The target is a bacterial DUF4258 domain-containing protein: MSFYISRHAAEKLQQRRIPEDLLDAVLQNPQQIIDDSDGAKIYQSQVLFPNGKLYLLRAVVYERTQPLIVSMVYKTTQISRYWRSE

The starting design is a minibinder of 94 residues: DEEISSFKKAFKAQFSYKIRRIRKADDVKEKEKYLKLLTKLFNMVFNNGEFQKLIKSSSSKELAKILAMRKVVAKRYKKAINELAKELKKLKKQ

The site has two parts. A target helix presents the acidic Asp21 and Asp24 beside Ala25 and Gln28, while a neighbouring strand and turn run from Gln46 through Leu48 and Pro50 to Gly52. The binder meets both with its first two helices. Every structure here is computed, and every verdict on binding comes from a prediction of the interface rather than from measurement. Each variant is compared with the template, the best design up to that point.

The first variant changes arginine 20 to serine and arginine 21 to threonine. Binder Arg20 only grazes target Asn29, whereas Arg21 forms a salt bridge with target Asp24. The variant ranks far worse, and no reliable binding mode emerges. Loss of the salt bridge is the likelier cause, since threonine is short and uncharged, but the two substitutions cannot be separated.

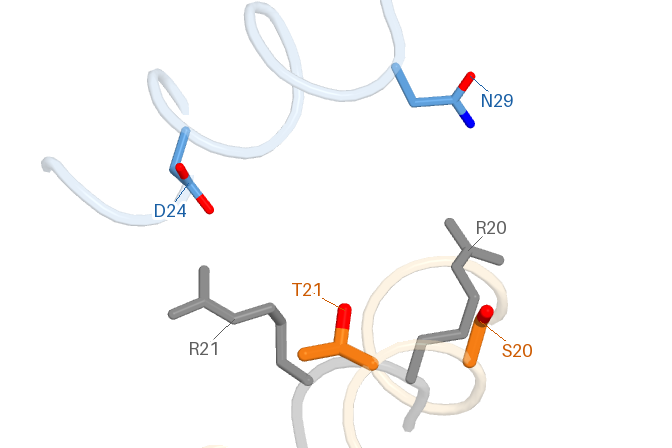
Arginine 20 to serine and arginine 21 to threonine beside target Asp24 and Asn29, with old side chains in gray, new ones in orange and target residues in blue. Here and below, any dashes link polar atoms that lie close in one sampled model; the text follows the consensus of the predictions, so the two can differ.

Binder Leu37, on the second helix, rests against target Asp21. With leucine 37 to valine, predicted affinity decreases sharply and the complex has no dependable pose. Valine is shorter and branches next to the backbone, so it may fill this space poorly or suit the helix less well.

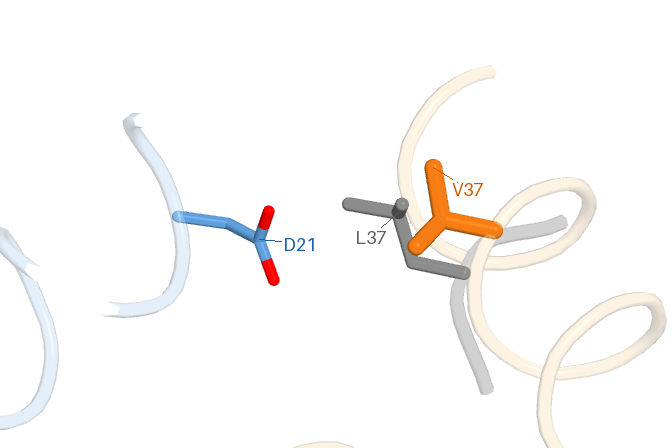
Leucine 37 to valine, overlaid on the template's pose, with target Asp21.

Asparagine 43 to lysine and glutamate 87 to aspartate alter binder residues that make no steady contact with the target. The ranking is essentially unchanged, and the template stays. Neither new side chain engages the target, and a hydrogen bond from binder Ser6 to target Gln46 disappears at no evident cost.

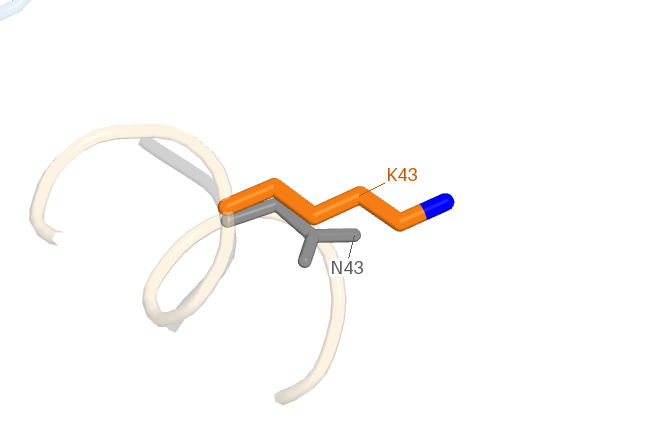
Asparagine 43 to lysine, with no target residue near enough to draw.

Binder Gln14 lies against target Leu48 and hydrogen-bonds to its backbone. Glutamine 14 to leucine is combined with leucine 37 to lysine, at the contact with target Asp21. Predicted affinity is much lower, and the binder's placement becomes uncertain. Leucine's side chain cannot make the hydrogen bond, and lysine, though opposite in charge to the aspartate, may pack poorly. Either could be responsible.

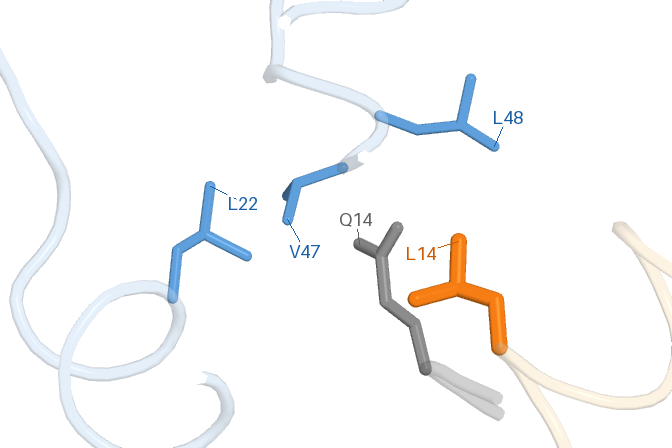
Glutamine 14 to leucine, overlaid on the template's pose, with target Leu22, Val47 and Leu48.

The next variant pairs alanine 10 to isoleucine with tyrosine 17 to histidine. Binder Ala10 skims the target strand around Leu48, and Tyr17 covers target Asp24 and Ala25, hydrogen-bonding to the aspartate. It ranks far worse, without a credible docked arrangement. Isoleucine may crowd the strand, or the smaller, more polar histidine may cover the helix inadequately.

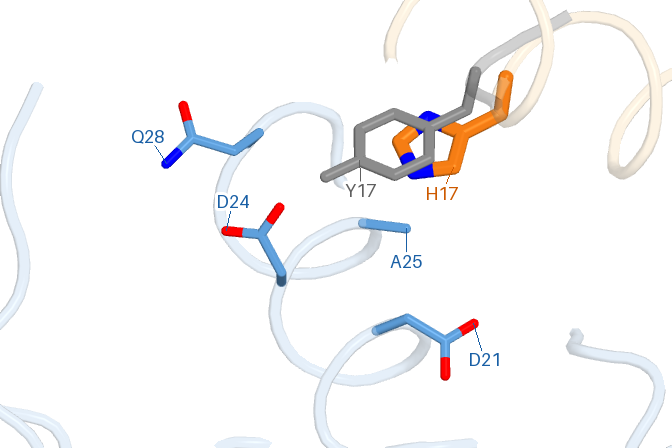
Tyrosine 17 to histidine, overlaid on the template's pose, with target Asp21, Asp24, Ala25 and Gln28.

Lysine 33 to arginine and methionine 69 to phenylalanine fall on the binder's second and fourth helices, neither at a steady target contact. Predicted affinity increases, and this variant becomes the template. The new residues also stay clear of the target, but binder Ala10 now meets target Leu48, binder Asn48 hydrogen-bonds to the backbone of target Asn51, and binder Glu50 reaches target Gly52. Binder Leu37 loosens its contact with target Asp21. The benefit seems indirect, perhaps through the seating of the helices, and cannot be assigned to either substitution.

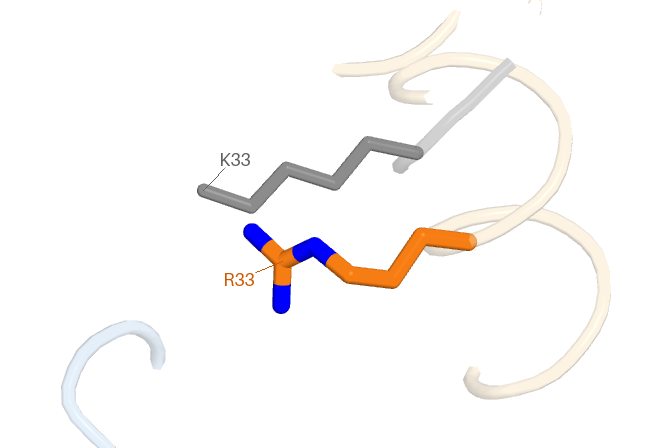
Lysine 33 to arginine, with no target residue within drawing range.

Methionine 44 to glutamine and asparagine 48 to histidine both face the target's strand and turn. Binder Met44 lies on target Leu48 and Gly52, and binder Asn48 bonds to the backbone of target Asn51. Predicted affinity drops steeply, leaving no well-defined complex. A polar amide is probably a poor partner for this nonpolar patch, and histidine may not reproduce the hydrogen bond.

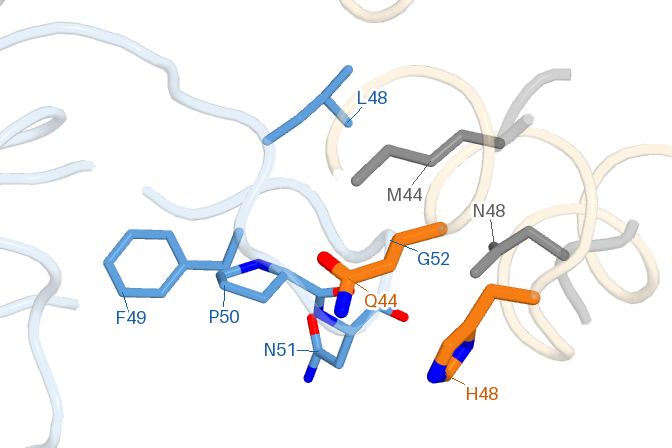
Methionine 44 to glutamine and asparagine 48 to histidine, with target residues Leu48 through Gly52.

In the current template, binder Leu37 just brushes target Asp21, and binder Glu50 lies against target Gly52 and Lys53. Leucine 37 to isoleucine, together with glutamate 50 to methionine, ranks much worse and yields no trustworthy pose. Isoleucine shares valine's branching near the backbone, while methionine removes a negative charge beside a target lysine. Both are plausible liabilities.

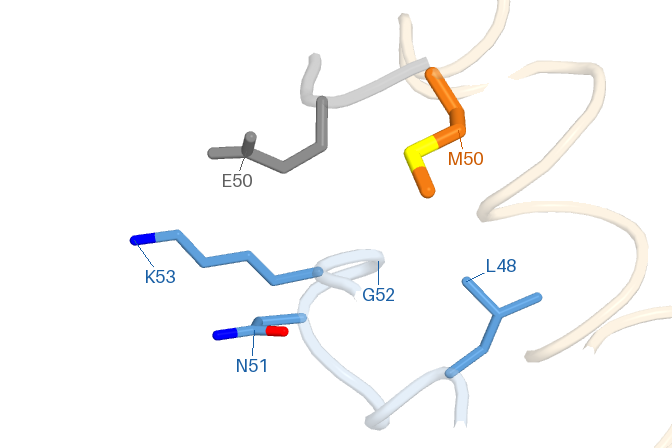
Glutamate 50 to methionine, overlaid on the template's pose, with target Leu48, Asn51, Gly52 and Lys53.

Glutamine 14 to arginine comes with tyrosine 17 to phenylalanine. The old binder side chains hydrogen-bond to the backbone of target Leu48 and to target Asp24, respectively. Predicted affinity is far lower, and the docking is unresolved. Arginine may be too long to fit against the strand, and phenylalanine lacks the hydroxyl, so this variant alone cannot identify the cause.

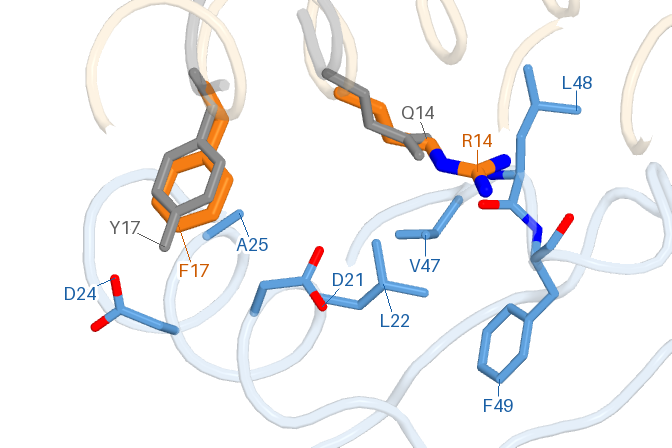
Glutamine 14 to arginine and tyrosine 17 to phenylalanine, overlaid on the template's pose, with target residues including Asp24, Ala25, Val47 and Leu48.

Tyrosine 17 to phenylalanine is next paired with serine 6 to alanine. The hydroxyls of these binder residues bond to target Asp24 and Gln46, respectively. The variant ranks better and is adopted as the template. Ala6 only lightly touches target Gln46 and Leu54, Phe17 lies across target Asp24, Ala25 and Gln28, and binder Leu37 regains its hold on target Asp21. Both hydrogen bonds are evidently dispensable, although the credit for the gain cannot be divided. Since phenylalanine is accepted here, Arg14 was probably the problem in the preceding variant.

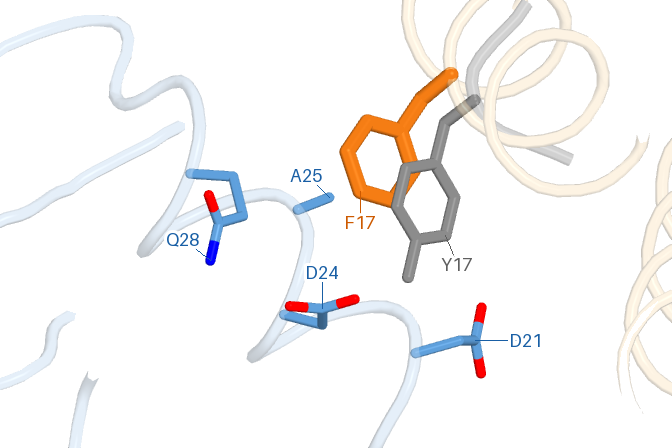
Tyrosine 17 to phenylalanine, with target Asp21, Asp24, Ala25 and Gln28.

Phenylalanine 17 to tryptophan enlarges the ring on the target helix, and glutamate 50 to isoleucine replaces the residue beside target Gly52 and Lys53. Predicted affinity decreases greatly. Trp17 touches the same target residues as phenylalanine, while Ile50 keeps Gly52 but loses Lys53. This second nonpolar replacement of binder Glu50 suggests that its charge matters, though an awkward fit of the larger ring is also possible.

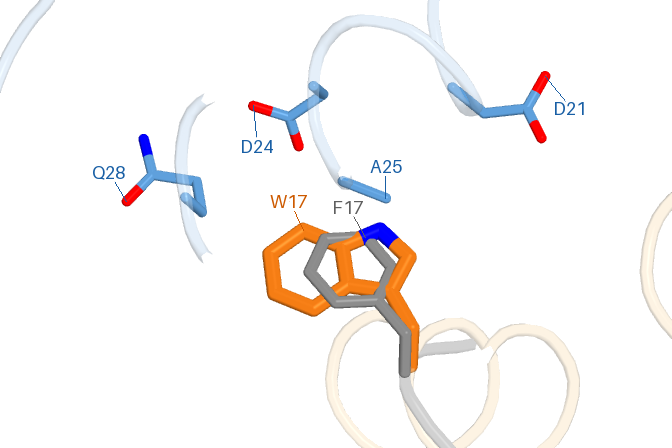
Phenylalanine 17 to tryptophan, with target Asp21, Asp24, Ala25 and Gln28.

Phenylalanine 17 to leucine, made alone, alters the same contact with target Asp24, Ala25 and Gln28. It ranks far worse. Leucine still reaches all three, although binder Tyr34 loses contact with target Asp21. The contacts hardly explain so large a loss; a flat ring may simply fit the helix surface more closely.

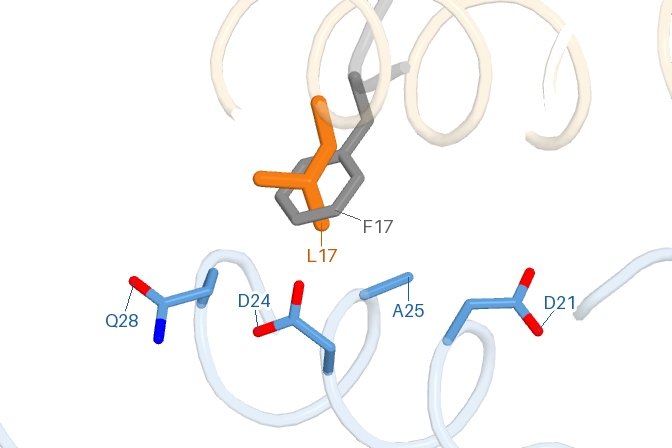
Phenylalanine 17 to leucine, with target Asp21, Asp24, Ala25 and Gln28.

Binder Gln14 now nestles against target Val47 and Leu48, retaining its bond to the Leu48 backbone. With glutamine 14 to glutamate, predicted affinity is much lower and no convincing pose remains. The shape is almost identical, but a carboxylate cannot donate a hydrogen bond and is costly to bury. The neutral amide thus appears essential, consistent with the leucine and arginine variants.

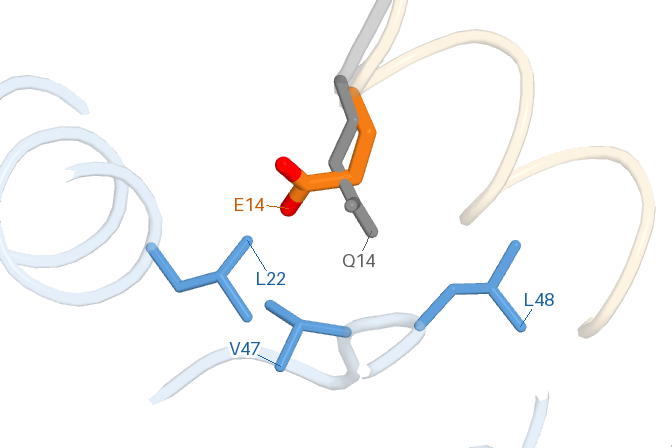
Glutamine 14 to glutamate, overlaid on the template's pose, with target Leu22, Val47 and Leu48.

Phenylalanine 11 to tryptophan and methionine 44 to leucine change two binder residues that press on target Leu48, with Met44 also reaching target Pro50 and Gly52. The pair ranks far worse, and the binder finds no settled position. Both replacements are hydrophobic, so shape is the likely issue: tryptophan may be too bulky, or leucine may lack methionine's reach and flexibility.

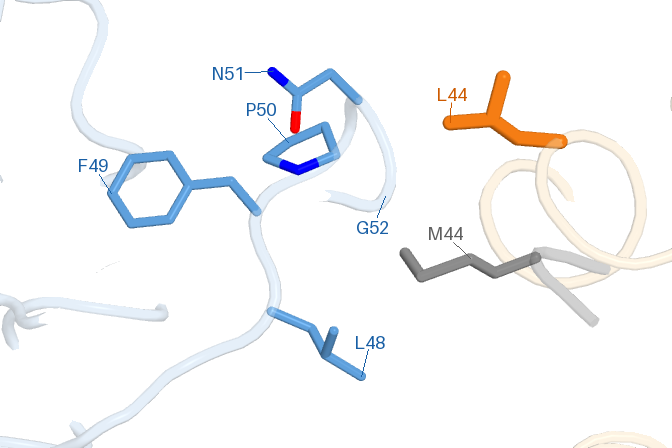
Methionine 44 to leucine, overlaid on the template's pose, with target residues Leu48 through Gly52.

Arginine 21 to lysine revisits the binder's salt bridge with target Asp24. Predicted affinity holds about level, and the template keeps arginine. Lysine forms the same bridge, which suggests that a positive charge on a long side chain is sufficient, and fits the earlier result with threonine.

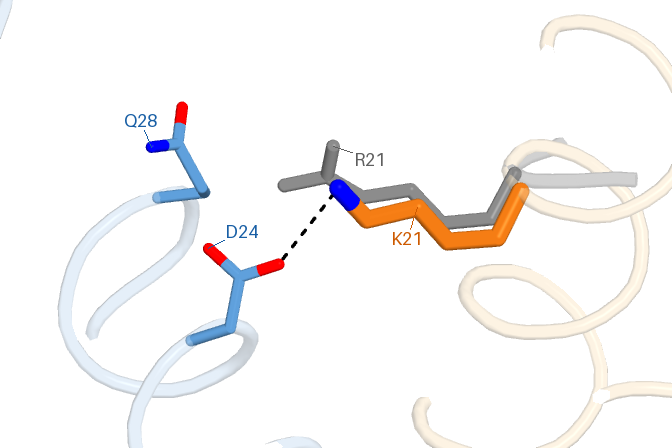
Arginine 21 to lysine, with target Asp24 and Gln28.

Binder Ala13, on the first helix, has no steady contact with the target. With alanine 13 to arginine, predicted affinity is higher, and the substitution enters the template. Arg13 hydrogen-bonds to the backbone of target Asn29 and lies against target Gln31. Its length apparently extends the interface to a surface that alanine cannot reach.

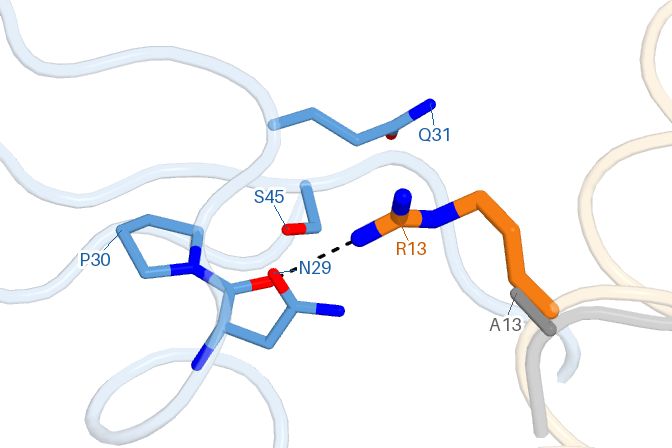
Alanine 13 to arginine, with target Asn29, Pro30, Gln31 and Ser45.

Asparagine 47 to lysine and alanine 80 to valine involve binder positions with no lasting target contact. The variant ranks about the same and is not carried forward. Neither replacement engages the target, which probably accounts for the indifference.

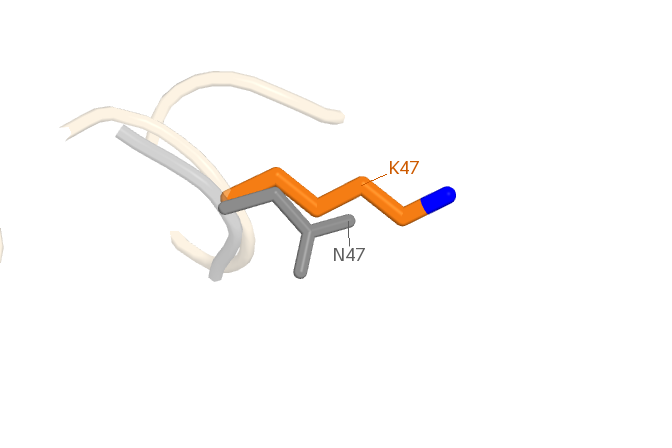
Asparagine 47 to lysine, with no target residue close enough to show.

Methionine 44 to alanine shortens the binder side chain lying on target Leu48 and Gly52. Predicted affinity decreases substantially. Alanine touches only target Pro50. This single substitution suggests that the patch needs a long nonpolar side chain, in keeping with the glutamine and leucine variants.

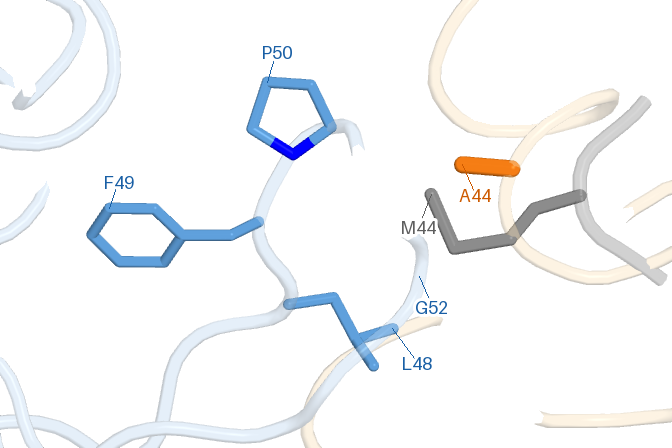
Methionine 44 to alanine, with target Leu48, Phe49, Pro50 and Gly52.

Lysine 18 to phenylalanine replaces the binder's salt-bridge partner for target Asp21, while asparagine 47 to lysine recurs away from the contacts. The variant ranks worse. Phe18 only grazes target Asp21 and Leu22, and binder Arg33 now pairs with that aspartate. Since Lys47 was tolerated before, losing Lys18 is the probable cause, with the new bridge compensating incompletely at best.

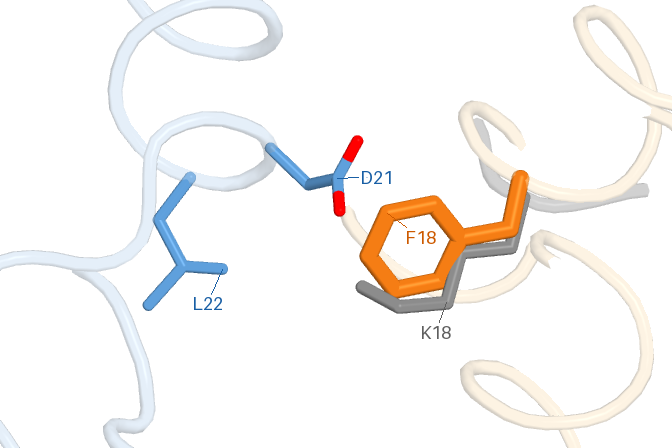
Lysine 18 to phenylalanine, with target Asp21 and Leu22.

The best design overall carries serine 6 to alanine, alanine 13 to arginine, tyrosine 17 to phenylalanine, lysine 33 to arginine and methionine 69 to phenylalanine. It ranks far better than the starting design, and its interface is predicted with confidence.

Its sequence is: DEEISAFKKAFKRQFSFKIRRIRKADDVKEKERYLKLLTKLFNMVFNNGEFQKLIKSSSSKELAKILAFRKVVAKRYKKAINELAKELKKLKKQ

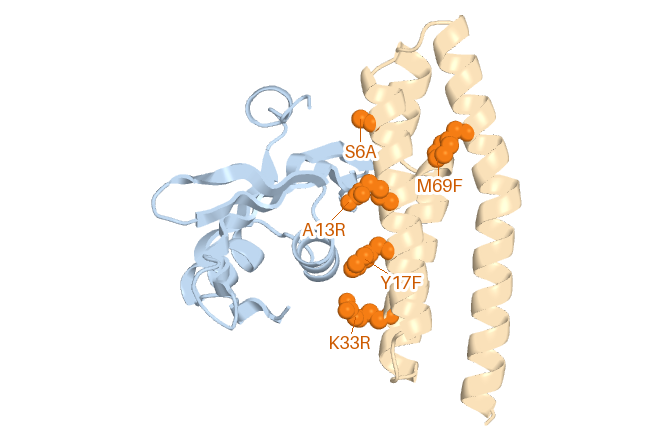
The whole final complex, with the target in pale blue, the binder in pale orange and side chains that differ from the start as orange spheres.

The predictions favor a binder that engages both parts of the site. Around target Leu48 they favor the binder's nonpolar Phe7, Ala10, Phe11 and Met44, with the neutral amide of Gln14 bonding to the target backbone. Along the target helix they favor phenylalanine at binder position 17, leucine at 37, and positive charges at 18 and 21 facing target Asp21 and Asp24. At the edges, binder Arg13 adds a bond to the backbone of target Asn29, while binder Asn48 and Glu50 meet the target turn, although these two were never changed alone.

The clearest changes to avoid are a negative charge at binder position 14, leucine in place of the ring at 17, and shorter side chains at 37 or 44. Paired substitutions also caution against extra bulk at 10, 11 and 17, and against removing the charges at 18, 21 and 50. At the core of this site, the predictions favor an exact fit, and even chemically similar replacements can be costly.